Target, a putative pterin-4-alpha-carbinolamine dehydratase from Laribacter: MNPLVHQHCQTSAPPLTAADIHTLSLLVPAWKTDTGSLVRTFDFADYAATMAFAGAISWLAVRENHHPDLGIHFNRVVVHYSTHDAGGLTRNDFVCAAKLDLLYLL

Starting nanobody, numbered sequentially along its chain: EVQLVESGGRLVRTGGSLRLSCAASGSISSDTVVGWFRQAPGKEREVVALISLANGSTWHADFVKGRFTISRDNAKNTVYLQMNSLKPEDTAVYYCAALDYSTEEVYWGQGTQVTVSS

Predicted starting complex, target first:
């Protein structure tokens, strides 16, 4: 059970310490932590599936009021979460990453 | 345990209309996303539309925009897909699925056949 998926993004979240990032990264093991960013690539069979997932990401972003940067290719989406206003990663980035992992199972 | 049951699939003529139903037996939380998917023979399953049970917001794939509408009946634990201006390429088995974020469970229905003839 991943406790992050039961949570929602907060309007103002503090920046995480390196220890917090390490601990939270264990809950989203498919995501890579890069300085200030949380990154995952999602693969698809074709462009239609890729664009459908990109649309679903957009819908989740509006729902949580927390938006990723997207690299959209013909058969994959590269998703970057970060919290620019906090100067790096916050809990919101991990909450949204965990929710997106479940959305991908559809 | 939750079970999803689709109904309403049948043979219709090109240009016709059809409404699919997805009824849930059992308890699903308001923090649930429900979707309609379709799979034609020899093709991969594709998402058609999504609805959030938390706030009713919807999303529709581009290939069905303006023709299909996902909706729900809050009182009946049921999600619908209204299908208008049907085309032969809409012929597929239609599935509903639910992602319940509170339980981390994904449920799939057994599917209902839609066939659109000339």
């Amino acid at each position: 059970m991943n406790p992050l998926v039961h949570q929602h993004c907060q309007t103002s979240a503090p920046p995480l310490t390196a220890a917090d990032i390490h601990t939270l990264s264990l809950l989203v093991p498919a995501w890579k932590t890069d300085t200030g960013s949380l990154v995952r690539t999602f693969d698809f069979a074709d462009y239609a599936a890729t664009m459908a997932f990109a649309g679903a990401i957009s819908w989740l972003a509006v729902r949580e009021n927390h938006h990723p940067d997207l690299g959209i290719h013909f058969n994959r989406v590269v998703v970057h979460y970060s919290t620019h206003d906090a100067g790096g990663l916050t809990r919101n980035d991990f909450v949204c990453a965990a929710k997106l992992d479940l959305l991908y199972l559809l | 345990e939750v079970q999803l049951v689709e109904s309403g699939g049948r043979l219709v003529r090109t240009g016709g209309s059809l409404r699919l139903s997805c009824a849930a037996s059992g308890s699903i939380s308001s923090d649930t996303v429900v979707g309609w998917f379709r799979q034609a023979p020899g093709k991969e399953r594709e998402v058609v539309a999504l609805i959030s049970l938390a706030n009713g917001s919807t999303w529709h794939a581009d290939f069905v925009k303006g023709r299909f509408t996902i909706s729900r009946d809050n009182a009946k634990n049921t999600v619908y897909l209204q299908m208008n201006s049907l085309k032969p390429e809409d012929t597929a088995v239609y599935y509903c699925a639910a992602l319940d974020y509170s339980t981390e469970e994904v449920y799939w229905g057994q599917g209902t056949q839609v066939t659109v003839s000339s």

All structures and binding outcomes described here are computed predictions, not measurements.

## Mutant 1: V33I and S52R

The V33I/S52R mutant ranks higher than the starting design and becomes the baseline. In CDR1, I33 rests against target W59, as valine did. In CDR2, R52 keeps serine's contact with that tryptophan and also reaches target R63, bringing like charges together. Fuller packing around the ring may outweigh the repulsion, although neither substitution is tested alone.

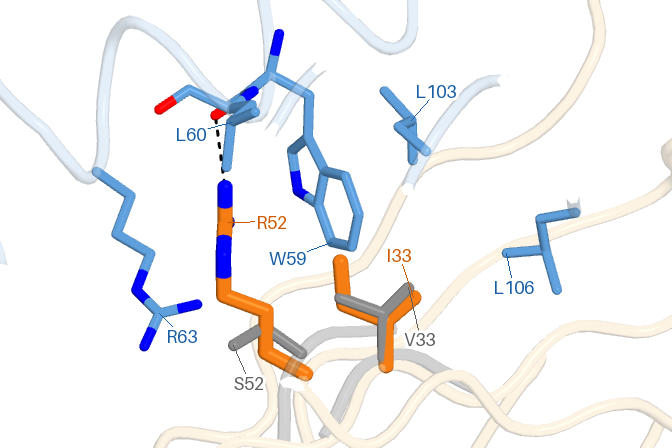
V33I and S52R near target W59, R63 and L106, with old side chains in gray, new ones in orange and target residues in blue. Each close-up shows one of several predicted models, with close polar atoms joined by dashes; the text counts only contacts that most of the models share.

## Mutant 2: D31W and R52K

With D31W and R52K, the design ranks far lower than the baseline. It has no reliable binding pose, so only the old contacts can be interpreted. Lysine preserves the charge at position 52, whereas tryptophan cannot form the salt bridge between CDR1 residue D31 and target R63, a plausible source of the loss.

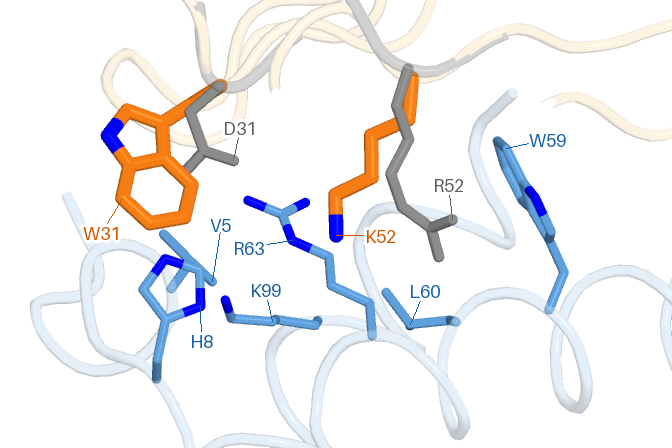
D31W and R52K overlaid on the baseline pose, near target W59 and R63.

## Mutant 3: L50W and S57Y

The CDR2 pair L50W and S57Y ranks far lower. In the baseline, L50 lies against target W59 and S57 hydrogen-bonds to it. The mutant cannot be placed with confidence, perhaps because the large aromatic side chains crowd a site that accommodates smaller ones.

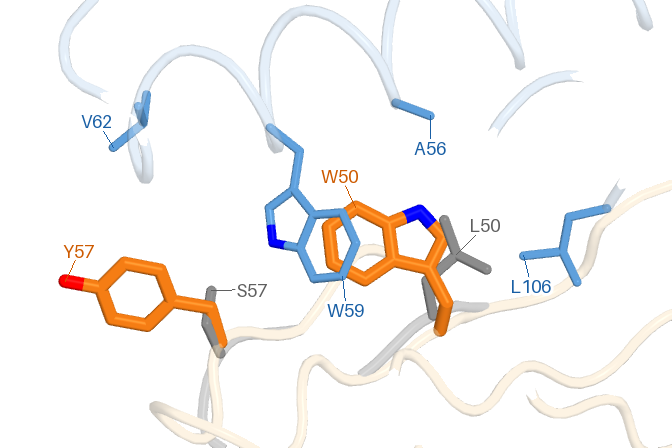
L50W and S57Y overlaid on the baseline pose, near target A56, W59 and V62.

## Mutant 4: I33V and E104A

Combining the reversion I33V with E104A gives a mutant that ranks far lower, and its binding mode is uncertain. E104 in CDR3 ordinarily contacts target M1, N2, V5 and L102 and hydrogen-bonds to the N2 backbone. Alanine lacks both that reach and the polar group, while valine trims the side chain facing target W59.

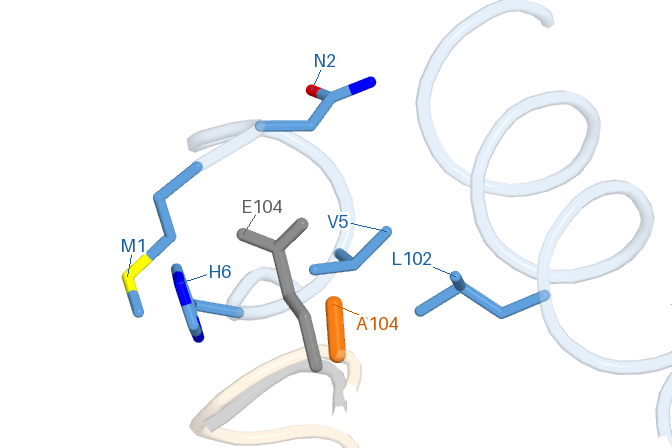
E104A overlaid on the baseline pose, near target M1, N2, V5 and L102.

## Mutant 5: R52V and S57V

R52V with S57V ranks lower. V52 still meets target W59 but not R63, and V57 gives up serine's hydrogen bond without finding a lasting contact. Binder L50 and W59 both leave target W59, while framework V47 meets target A49 and A52 and binder E46 approaches the like-charged target D46. This suggests a shift that loosens CDR2's hold on the tryptophan.

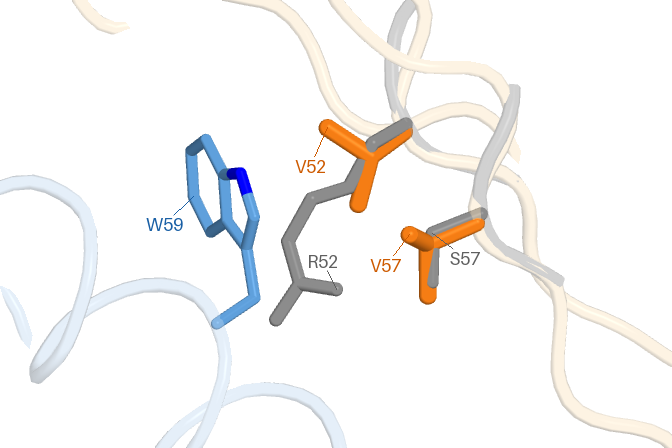
R52V and S57V beside target W59, with the baseline overlaid on the mutant's pose.

## Mutant 6: Y101E and T103E

Introducing Y101E and T103E into CDR3 ranks the design far lower and leaves its pose unresolved. Baseline Y101 lies against target K99 and L102, hydrogen-bonds to the K99 backbone and uses its own backbone to bond with target H6. Since T103 only grazes target M1 and H6, loss of the aromatic ring is the likelier cause, though the added charge may contribute.

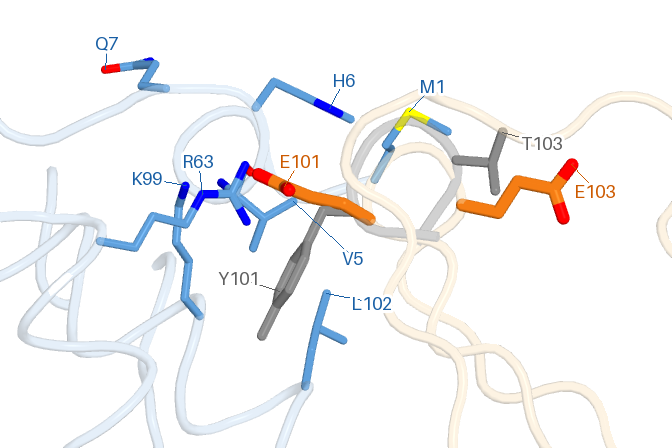
Y101E and T103E overlaid on the baseline pose, near target M1, H6, K99 and L102.

## Mutant 7: D31S and T103M

The D31S/T103M mutant ranks far lower, with no dependable model of the complex. Serine removes the charge that pairs with target R63, and methionine enlarges a residue at the margin of the interface. The missing salt bridge could explain both this result and that of mutant 2.

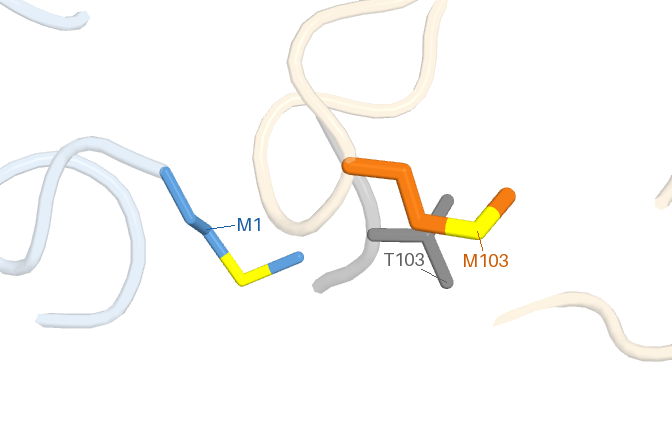
T103M overlaid on the baseline pose, beside target M1.

## Mutant 8: D31L and L99V

Together, D31L and L99V rank far lower, and the binder's placement is unclear. Leucine cannot pair with the charge of target R63. In CDR3, L99 sits against target L102 and L106, a hydrophobic helix face that the shorter valine may struggle to reach.

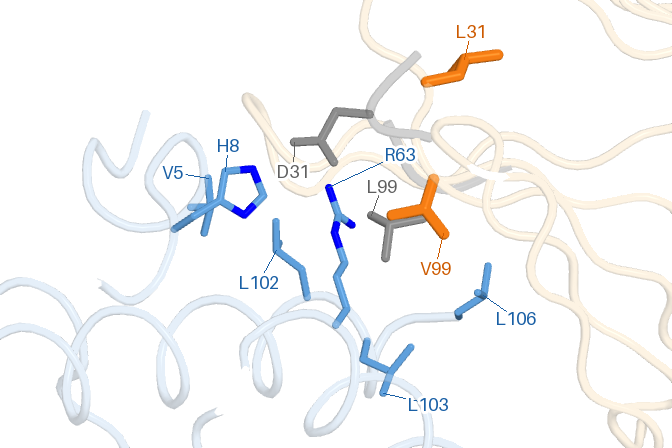
D31L and L99V overlaid on the baseline pose, near target R63, L102, L103 and L106.

## Mutant 9: D31W and W59I

A binder carrying D31W and W59I ranks far lower and adopts no well-defined pose. It loses both the acidic partner of target R63 and the broad CDR2 ring that covers target A52, G55 and W59. Isoleucine probably covers such small helix residues less well, but the two effects cannot be separated.

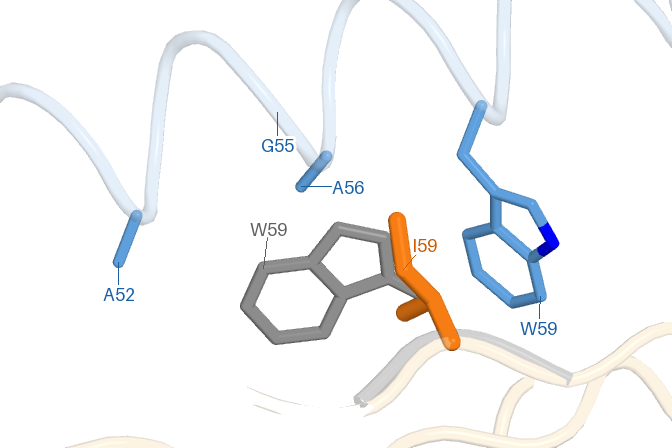
Binder W59I overlaid on the baseline pose, near target A52, G55, A56 and W59.

## Mutant 10: I51L and S102I

I51L plus S102I ranks far lower, without a trustworthy pose. In the baseline, I51 in CDR2 only brushes target W59, and S102 in CDR3 hydrogen-bonds to target H6 through its backbone. These contacts do not explain the drop; altered loop shape is one possibility.

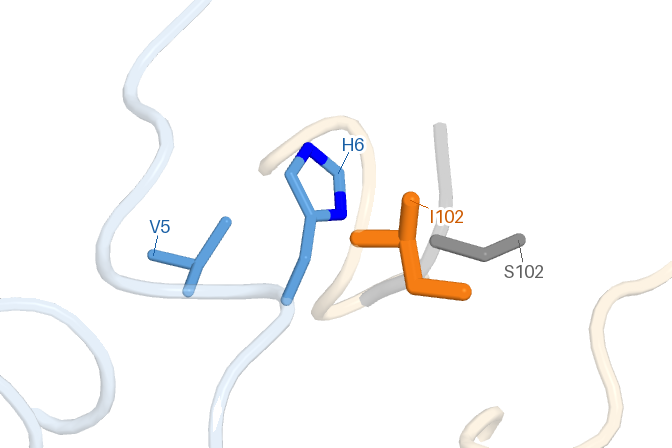
S102I overlaid on the baseline pose, near target V5 and H6.

## Mutant 11: N55D and T58A

With N55D and T58A in CDR2, the design ranks higher, and both substitutions join the baseline. Position 55 makes no persistent target contact before or after, and position 58 remains in marginal contact with target W59. The gain has no evident explanation in these contacts.

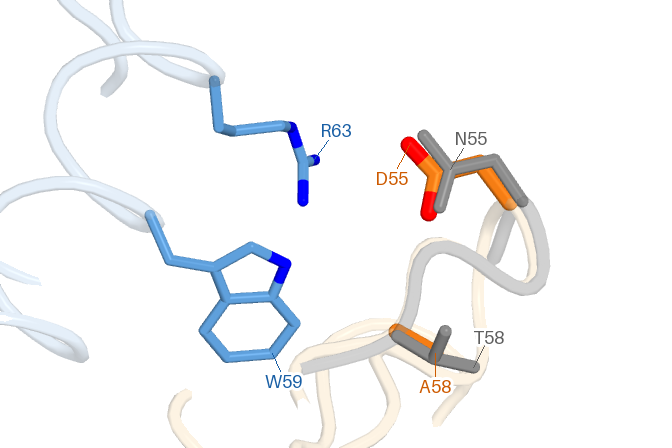
N55D and T58A, shown with target W59 and R63.

## Mutant 12: I51L and R52L

The I51L/R52L mutant ranks far lower than the updated baseline. Position 51 still skims target W59, while L52 keeps arginine's contact with that ring and adds one with target R63. A nonpolar group may be a poor neighbor for the charged R63. However, I51L also occurs in mutant 10 and could itself be responsible.

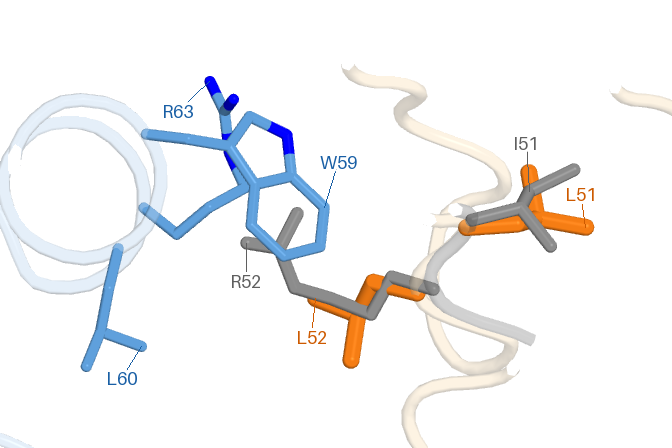
I51L and R52L near target W59, L60 and R63.

## Mutant 13: R52D and S102E

R52D with S102E ranks higher, and the pair is carried forward. D52 stays against target W59 and forms a salt bridge with target R63. The previously introduced D55 now pairs with R63 too, and binder I33 gains contact with target L106. Position 102 remains peripheral, grazing target H6 where serine grazed M1 and H6. Charge complementarity around R63 is therefore the likeliest explanation, although R52D is not isolated.

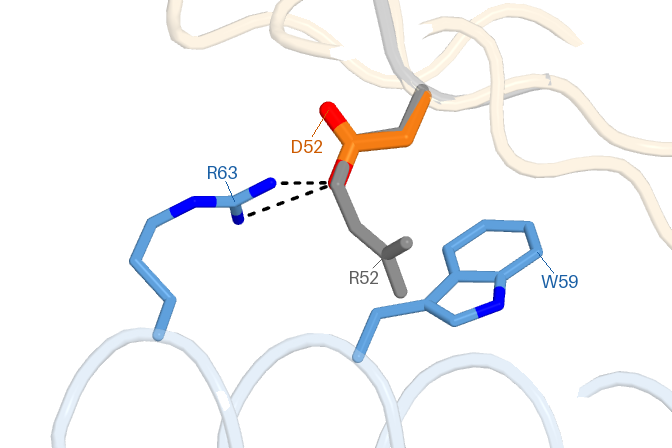
R52D near target W59 and R63, with the preceding baseline overlaid on the mutant's pose.

## Mutant 14: W59I and E104H

Adding W59I and E104H yields a design that ranks far lower and cannot be positioned reliably. In the baseline, binder W59 spans target A48, M51, A52 and W59. E104 nestles among target M1, V5, H6 and L102, hydrogen-bonding to H6 and the N2 backbone. As in mutants 4 and 9, the replacements probably fail to reproduce these interactions.

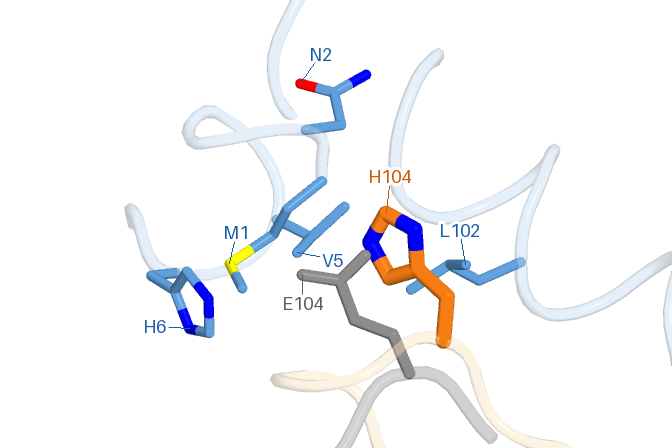
E104H near target M1, N2, V5, H6 and L102.

## Mutant 15: Y101K and V106A

The CDR3 combination Y101K and V106A ranks far lower. K101 retains contact with target L102 but loses tyrosine's packing and hydrogen bond at target K99. A106 no longer holds valine's contacts with target L105 and L106, and binder I33 also leaves L106. Gains elsewhere, including a hydrogen bond from binder S57 to target W59, apparently cannot offset the reduced coverage of this leucine-rich helix.

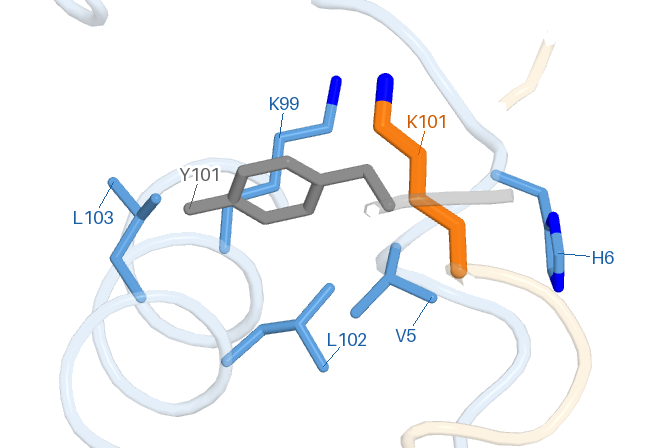
Y101K near target H6, K99, L102 and L103.

## Mutant 16: D55T and Y101W

With D55T and Y101W, the mutant ranks far lower. T55 loses the salt bridge to target R63. W101 still lies against target K99 and L102 and bonds through its backbone to target H6, but tyrosine's hydrogen bond to the K99 backbone is gone. Among other rearrangements, binder I33 leaves target L106 and V47 leaves target A48. Either lost polar interaction could contribute, suggesting that aromatic bulk alone is insufficient.

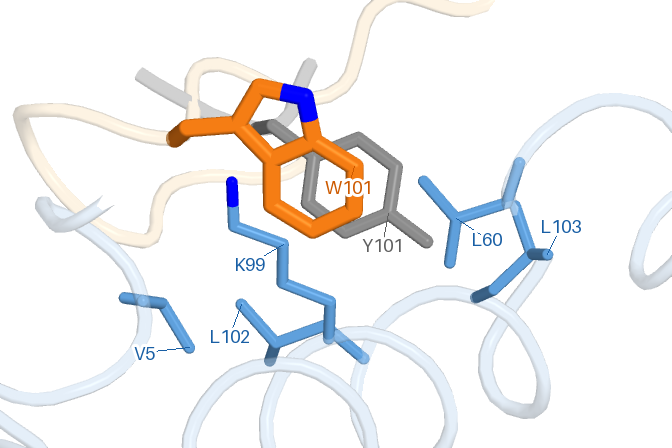
Y101W near target V5, K99, L102 and L103.

## Final design and interface requirements

The best design is mutant 13, which ranks far higher than the start and has a confidently predicted interface. It carries V33I, S52D, N55D, T58A and S102E.

Final sequence: EVQLVESGGRLVRTGGSLRLSCAASGSISSDTIVGWFRQAPGKEREVVALIDLADGSAWHADFVKGRFTISRDNAKNTVYLQMNSLKPEDTAVYYCAALDYETEEVYWGQGTQVTVSS

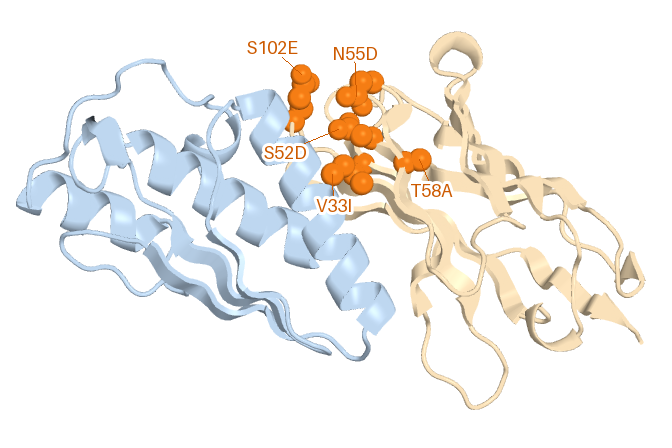
The final complex, with the target in pale blue, the binder in pale orange and side chains that differ from the start as orange spheres.

The predictions favor a binder that surrounds target W59 and offers negative charge to target R63. Binder I33, L50, D52, S57 and W59 enclose the tryptophan, while aspartates at 52 and 55 pair with the arginine. A broad aromatic ring at binder position 59, helped by aliphatic V47 and L50, covers the adjoining alanine-rich helix surface.

In CDR3, they favor aliphatic side chains at 99 and 106 against target L102, L103, L105 and L106, supported by I33 and framework F37. Tyrosine at 101 combines packing with a hydrogen bond to the target K99 backbone, and glutamate at 104 engages the target's N-terminal segment.

The predictions disfavor mutants that shorten these hydrophobic side chains, put bulky aromatics at 50 and 57, carry I51L, or replace binder W59, Y101 or E104. Every mutant replacing D31 also ranks far lower, although its salt bridge is not among the final contacts. Because all substitutions come in pairs, each single-position preference remains an inference.